The target is the histidine biosynthesis bifunctional protein HisIE from Candidatus Curtissbacteria.

Target sequence: MTERRILLSCADLNFTKFRQLSEDIIPANIFDSQTGHHLIQAFMNKDAVDLTLKTKEVYFWSRKEKSLWRKGETSGNKLIVNRIEVDCDRDSINIYVTATGPACHLGTISCFDVSSQG

Starting minibinder: GAGAAVSEELRRVIREFEADGSLSSRSVYKFLRALVEDFWFDGRVSTEAARRMLAVIERNPDNPSRMLRELKRIVEQ

Predicted starting complex, target first:
């Protein structure tokens, strides 16, 4: 039985576990709610999690640009949040979404590696 | 590219994970997956290098010692 729980607020997460490695961030994994397929892996900080909870659209933190970004902002393919689960270590989340278009052309290496052969 | 700078950051992260026994295998796995994707998205690692690193991570989901050892070989070459 899984020990994951529903994320209700940023207080459910420990953002400090990776502070010495990088910043106060956590990895986030995005899954298609209907298929279970893994779509995206990226980082979120506290502000990204707060905005994602508030808007039900997935926000990430860009370490390079030092800014938030919303997935689908450029492509128009939106990721609408259905639920968010906290890992038992409180240092990562799984976000289950409904995608309004193919997520693979959202520019992730995971999509590139698992995209259809044809 | 900036492969040398990225390799140094990855080497530092790998060494920190090796030294820090408090992080679970799951935490190591998820952070490294996200880190490799972040470097690739920003154009700091090639697609070829990212694929090699992701393959190592994906085949060692519950074995952080093996994962880190294999990643170390990639970034220290």

All structures and binding changes here come from a model's predictions, not from measurement.

## Candidate 1: A50→L

The swap A50→L, in the binder's third helix, leaves predicted affinity about the same. Alanine rests against target I109, while leucine meets F112 instead, apparently an even trade of hydrophobic partners. The starting sequence remains the working design.

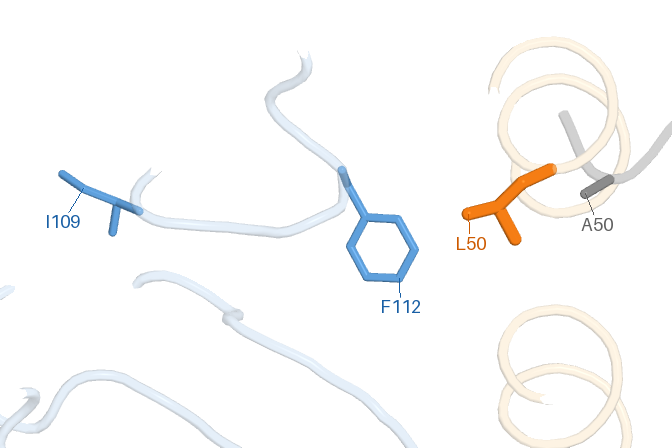
A50→L, with the old side chain in gray, the new one in orange, and target I109 and F112 in blue. These views use one predicted model apiece and draw its polar contacts as dashes; only those that persist from model to model count as bonds in the text.

## Candidate 2: T47→A

T47→A, also in helix 3, brings a predicted gain and enters the working design. Both side chains lie against target F112, so the local contacts do not explain the result. Elsewhere, binder R26 gains a salt bridge to target D89, which may contribute.

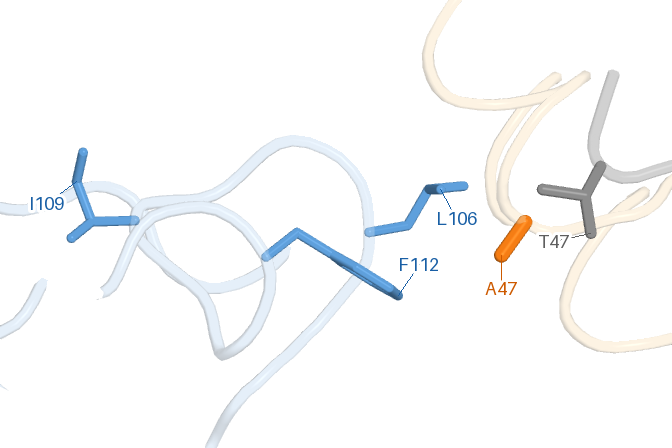
T47→A beside target L106, I109 and F112.

## Candidate 3: E9→D, E16→P, F31→H, D42→E

Together, E9→D, E16→P, F31→H and D42→E cause a large predicted loss. In the working design, binder E9 pairs with target R63, E16 touches target L21, F31 nestles against target F18, L21 and F43, and D42 meets target K64. The variant cannot be placed reliably. A polar histidine in a hydrophobic patch and a proline within helix 1 are both plausible causes.

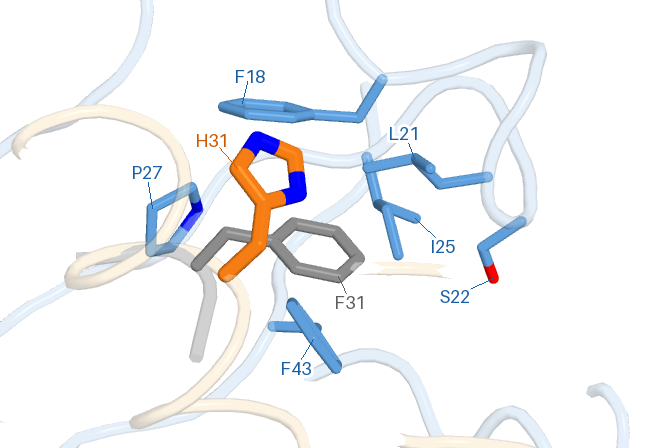
F31→H overlaid on the earlier pose, near target F18, L21 and F43.

## Candidate 4: F31→S

F31→S alone is predicted to bind far worse, with no dependable binding position. Serine is small and polar, so it probably cannot cover target F18, L21 and F43 as the phenyl ring on helix 2 does. The working design keeps F31.

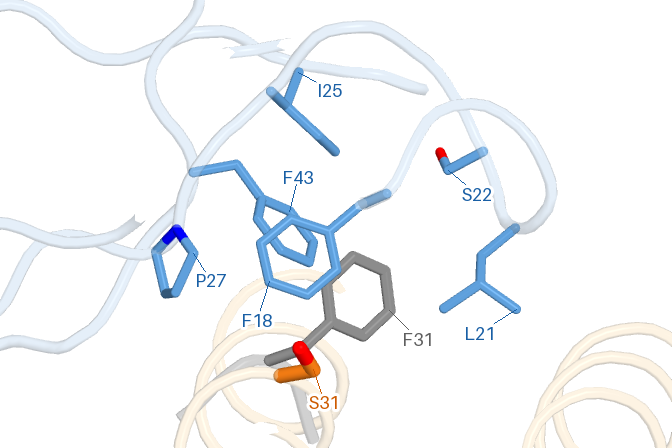
F31→S laid onto the earlier pose, facing target F18, L21 and F43.

## Candidate 5: A47→R, R51→H

With A47→R and R51→H, the modelled interaction gets stronger, and both swaps are carried forward. Binder position 47 stays against target F112. Binder R51 has no stable partner at this stage, whereas histidine lies against target I109 and F112. That added packing may help, but contacts around target F18 and L21 also rearrange, and neither swap is tested alone.

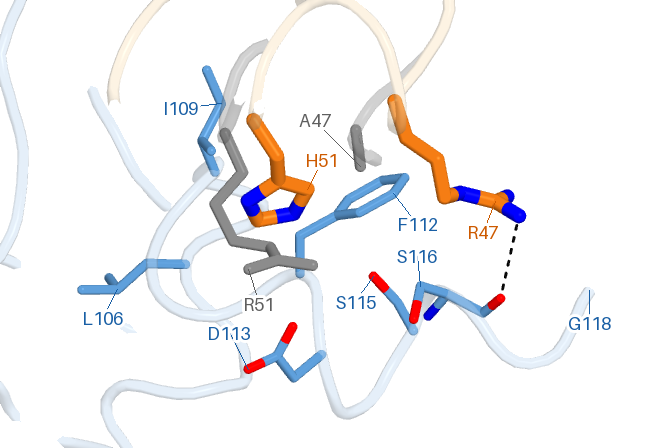
A47→R and R51→H with target I109, F112 and D113.

## Candidate 6: S24→P, A34→G, E37→D, D42→N

The set S24→P, A34→G, E37→D and D42→N is predicted to be severely damaging and is dropped. Beforehand, binder A34 fits against target P27, A42 and F43, and binder E37 hydrogen-bonds to target Q41 and the I109 backbone. Binder S24 only grazes target D89, and D42 touches target K64. The new contacts are uncertain. Glycine may cost both packing and helix stability, while aspartate may fall short of glutamate's partners.

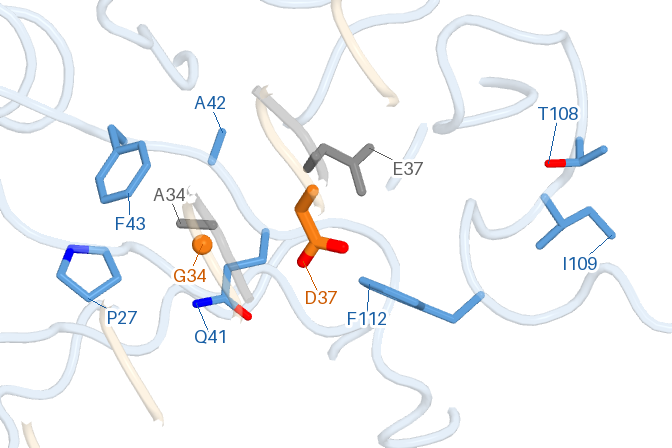
E37→D and A34→G near target P27, Q41, F43 and I109.

## Candidate 7: A34→F, D38→W

Under A34→F and D38→W, predicted affinity decreases sharply, and neither is kept. No trustworthy complex emerges. Phenylalanine may be too large for the alanine's space by target P27 and F43, and tryptophan cannot reproduce the salt bridge from binder D38 to target R63.

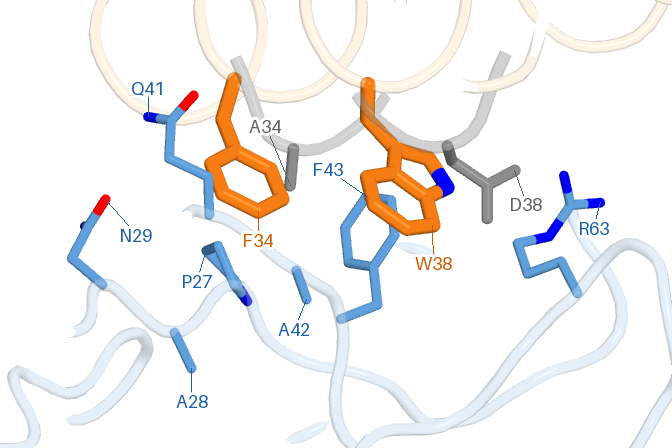
A34→F and D38→W alongside target P27, F43 and R63.

## Candidate 8: L23→W, S24→P, R33→Y, D38→N

Combining L23→W, S24→P, R33→Y and D38→N gives a large predicted loss. In the working design, which stands, loop residue L23 contacts target K17, F18 and L21, and R33 hydrogen-bonds to target H38 and Q41. The variant's placement is unresolved. It may disturb either site, and asparagine also removes the charge that pairs with target R63.

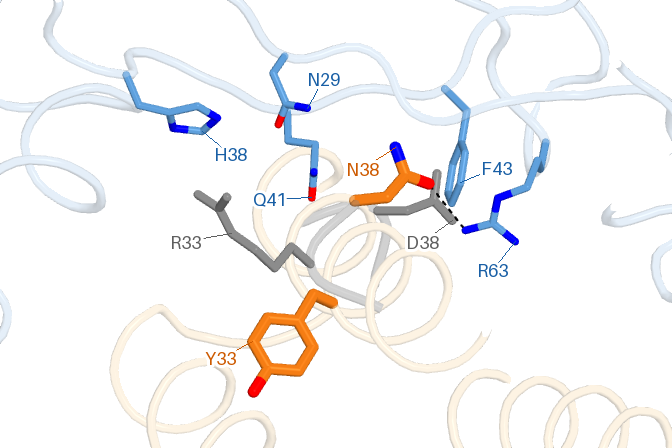
R33→Y and D38→N with target H38, Q41, F43 and R63.

## Candidate 9: E37→A

E37→A is predicted to be tolerated, with no real change, and is not adopted. Alanine still touches target Q41 but gives up glutamate's hydrogen bonds and its packing against target T108 and I109. Either these add little, or new contacts compensate: binder S27 bonds to target D89, and binder F31 reaches target I25.

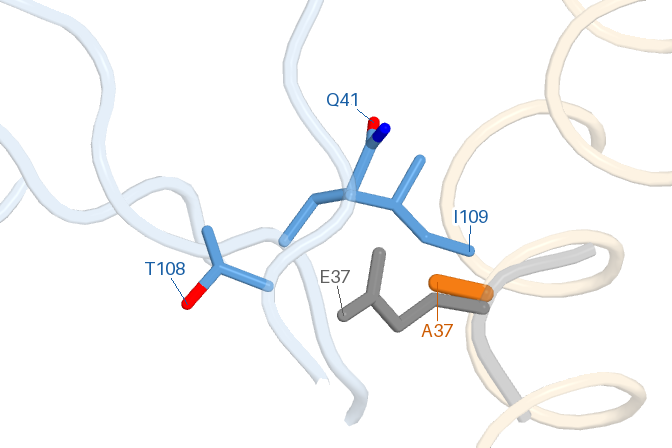
E37→A next to target Q41, T108 and I109.

## Candidate 10: F31→A

F31→A makes the modelled interaction much weaker and is rejected. The ring spans target F18, L21, S22 and F43, and without it the binder finds no convincing position. Since nonpolar alanine fares as poorly as serine, the missing ring is a likelier cause than polarity.

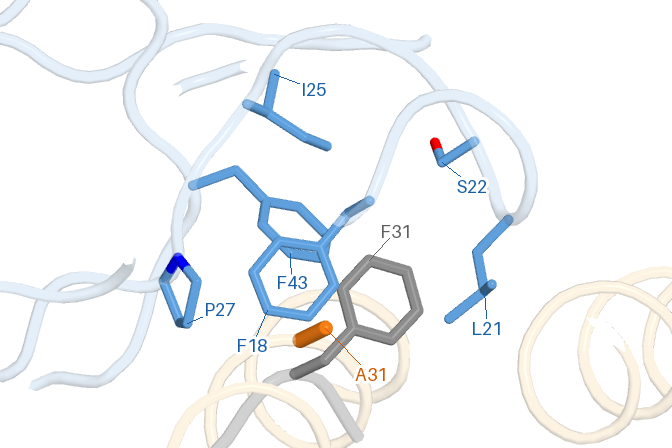
F31→A superimposed on the earlier pose, among target F18, L21, S22 and F43.

## Candidate 11: E9→Q, L35→F, E37→L, D38→E

A variant carrying E9→Q, L35→F, E37→L and D38→E is predicted to bind far worse and is set aside. Its contacts cannot be read with confidence. Both acidic partners of target R63 change, one losing its charge and the other lengthening. Binder L35 also grows beside target F43, and position 37 loses its hydrogen-bonding group, so the cause stays open.

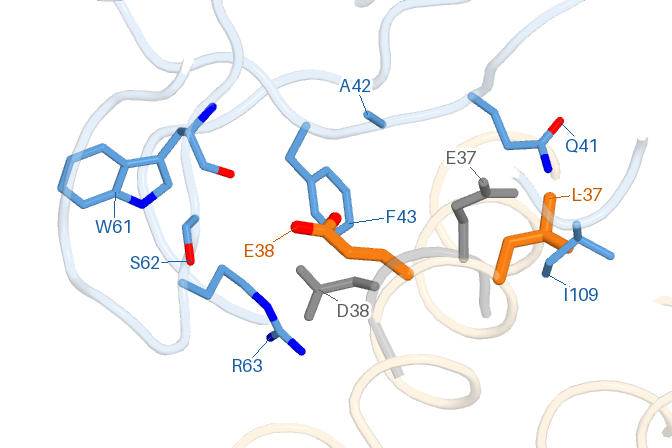
E37→L and D38→E on the earlier pose, with target Q41, F43, R63 and I109.

## Candidate 12: E37→W

E37→W is predicted to be advantageous and joins the working design. Tryptophan loses glutamate's hydrogen bonds but keeps the packing against target Q41, T108 and I109, and extends it to target H38 and I40. Given the neutral result with alanine, this site seems to reward surface coverage more than hydrogen bonding. Nearby, binder K30 trades contacts with target P27 and S92 for a salt bridge to D89.

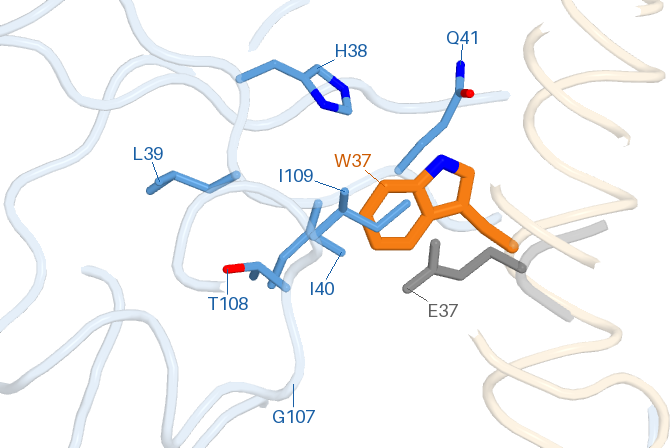
E37→W amid target H38, I40, Q41, T108 and I109.

## Candidate 13: R12→I, V13→Y, F31→I, D38→A

R12→I, V13→Y, F31→I and D38→A produce a steep predicted loss and are discarded. The swaps remove the arginine that bonds to the backbone of target L21, enlarge the valine touching that leucine, replace the central aromatic ring and delete an acid facing target R63. With no reliable structure, any of these could be responsible.

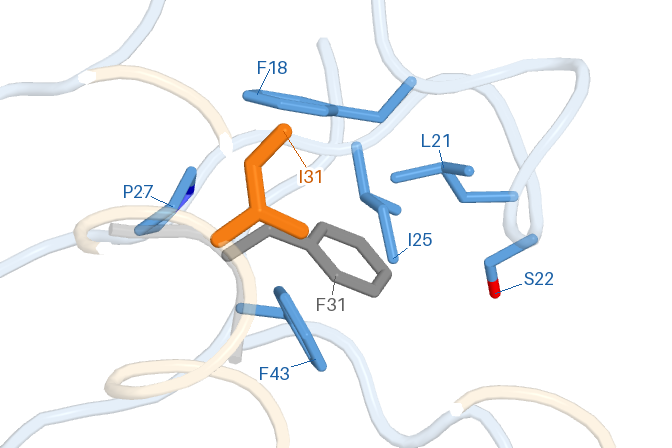
F31→I placed on the earlier pose, beside target F18, L21, I25 and F43.

## Candidate 14: R47→Y

After R47→Y, predicted affinity decreases greatly, so arginine stays. It only brushes target T108, I109, C111 and F112, and tyrosine likewise skims I109 and S110. Such light contacts do not explain the size of the loss. Farther away, binder L23 leaves target K17 and L21 while binder F17 gains target F18 and L21, suggesting an indirect effect.

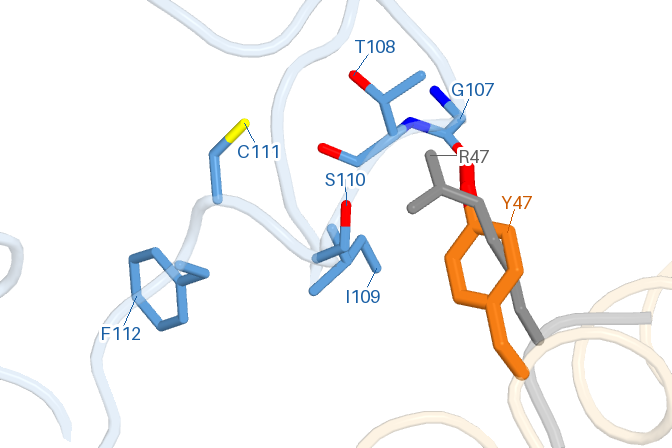
R47→Y by target T108, I109, S110 and F112.

## Candidate 15: F17→A, S24→T, W40→R, H51→R

The combination F17→A, S24→T, W40→R and H51→R is predicted to bind better and becomes the working design. Binder A17 settles against target L21, which phenylalanine only grazes, and position 24 still lacks a stable partner. Binder R40 keeps tryptophan's contact with target I109 but not G107 or T108. Position 51 moves its faint contact from target I109 and F112 to D113, and binder K30 regains its hydrogen bond to target S92. No single swap can be credited.

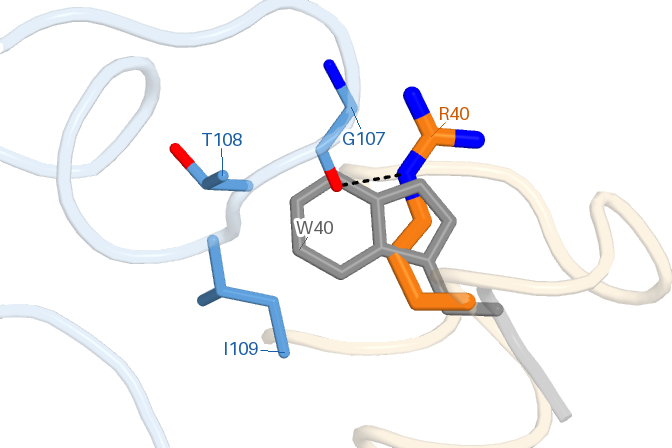
W40→R opposite target G107, T108 and I109.

## Candidate 16: D38→E, F41→M

Pairing D38→E with F41→M is predicted to be highly damaging, and neither is retained. Binder D38 touches target F43 and pairs with R63, while binder F41 lies against target I40 and W69. The variant has no credible docked arrangement. Charge and hydrophobic character are conserved, so side-chain length or shape probably matters at one or both sites.

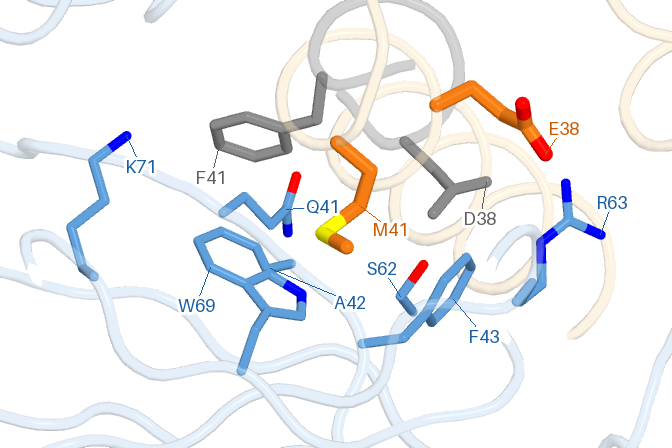
F41→M and D38→E mapped onto the earlier pose, with target F43, R63 and W69.

## Candidate 17: E9→D

With E9→D alone, the modelled interaction gets far weaker, and glutamate is kept. The salt bridge to target R63 disappears, presumably because aspartate is too short. The binder also shifts, losing the links from its R12, L23 and R26 to target L21, K17 and D87, respectively.

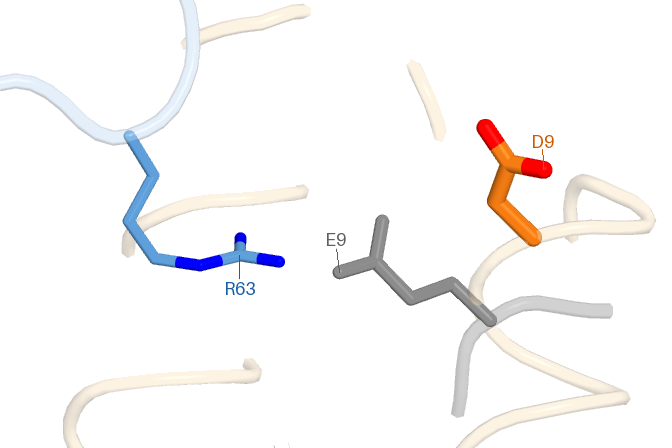
E9→D and target R63.

## Candidate 18: K30→H

K30→H is predicted to bind about equally well and is not taken up. Lysine forms salt bridges with target D87, D89 and D91 and bonds to S92, whereas histidine simply rests on target P27. New hydrogen bonds from binder S27 and R33 to target D89 and Q41, respectively, may offset the difference.

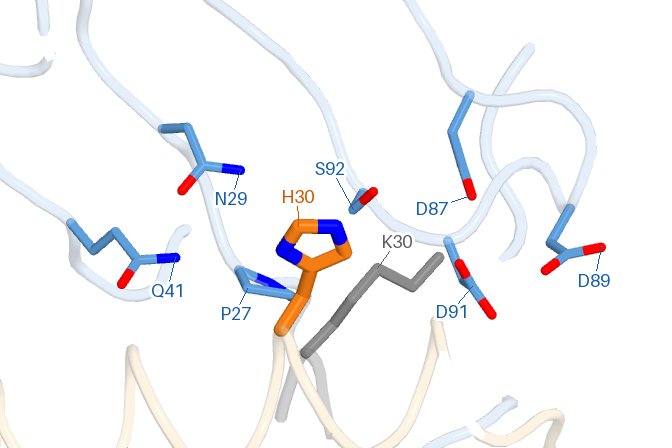
K30→H near target P27, D87, D89, D91 and S92.

## The final design and the target's preferences

Candidate 15 is the best design overall and is predicted to bind far better than the start. Its net swaps are F17→A, S24→T, E37→W, W40→R and T47→R.

Final sequence: GAGAAVSEELRRVIREAEADGSLTSRSVYKFLRALVWDFRFDGRVSREAARRMLAVIERNPDNPSRMLRELKRIVEQ

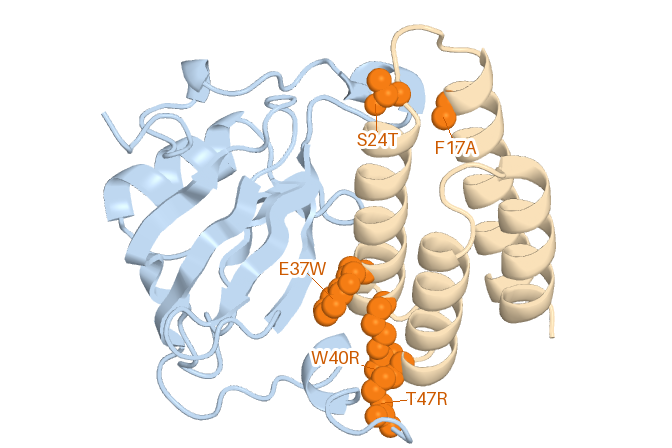
The final complex, with the target in pale blue, the binder in pale orange and side chains that differ from the start as orange spheres.

The predictions favor an interface built on binder helix 2, with phenylalanine at 31 covering the target's F18, L21 and F43 patch, and tryptophan at 37 spreading across target H38, I40, Q41, T108 and I109. On helix 1, they favor an acid at position 9 with glutamate's reach to target R63.

A small alanine at binder position 34, aspartate at 38 and phenylalanine at 41 also look worth keeping, although they are only changed alongside other residues. Binder R26 and K30 complement the target's acidic loop around D87 and D89, but histidine is predicted to be tolerated at 30, as is leucine at 50.

The clearest things to avoid in the binder, according to the predictions, are a small residue at 31, a shorter acid at 9 and tyrosine at 47.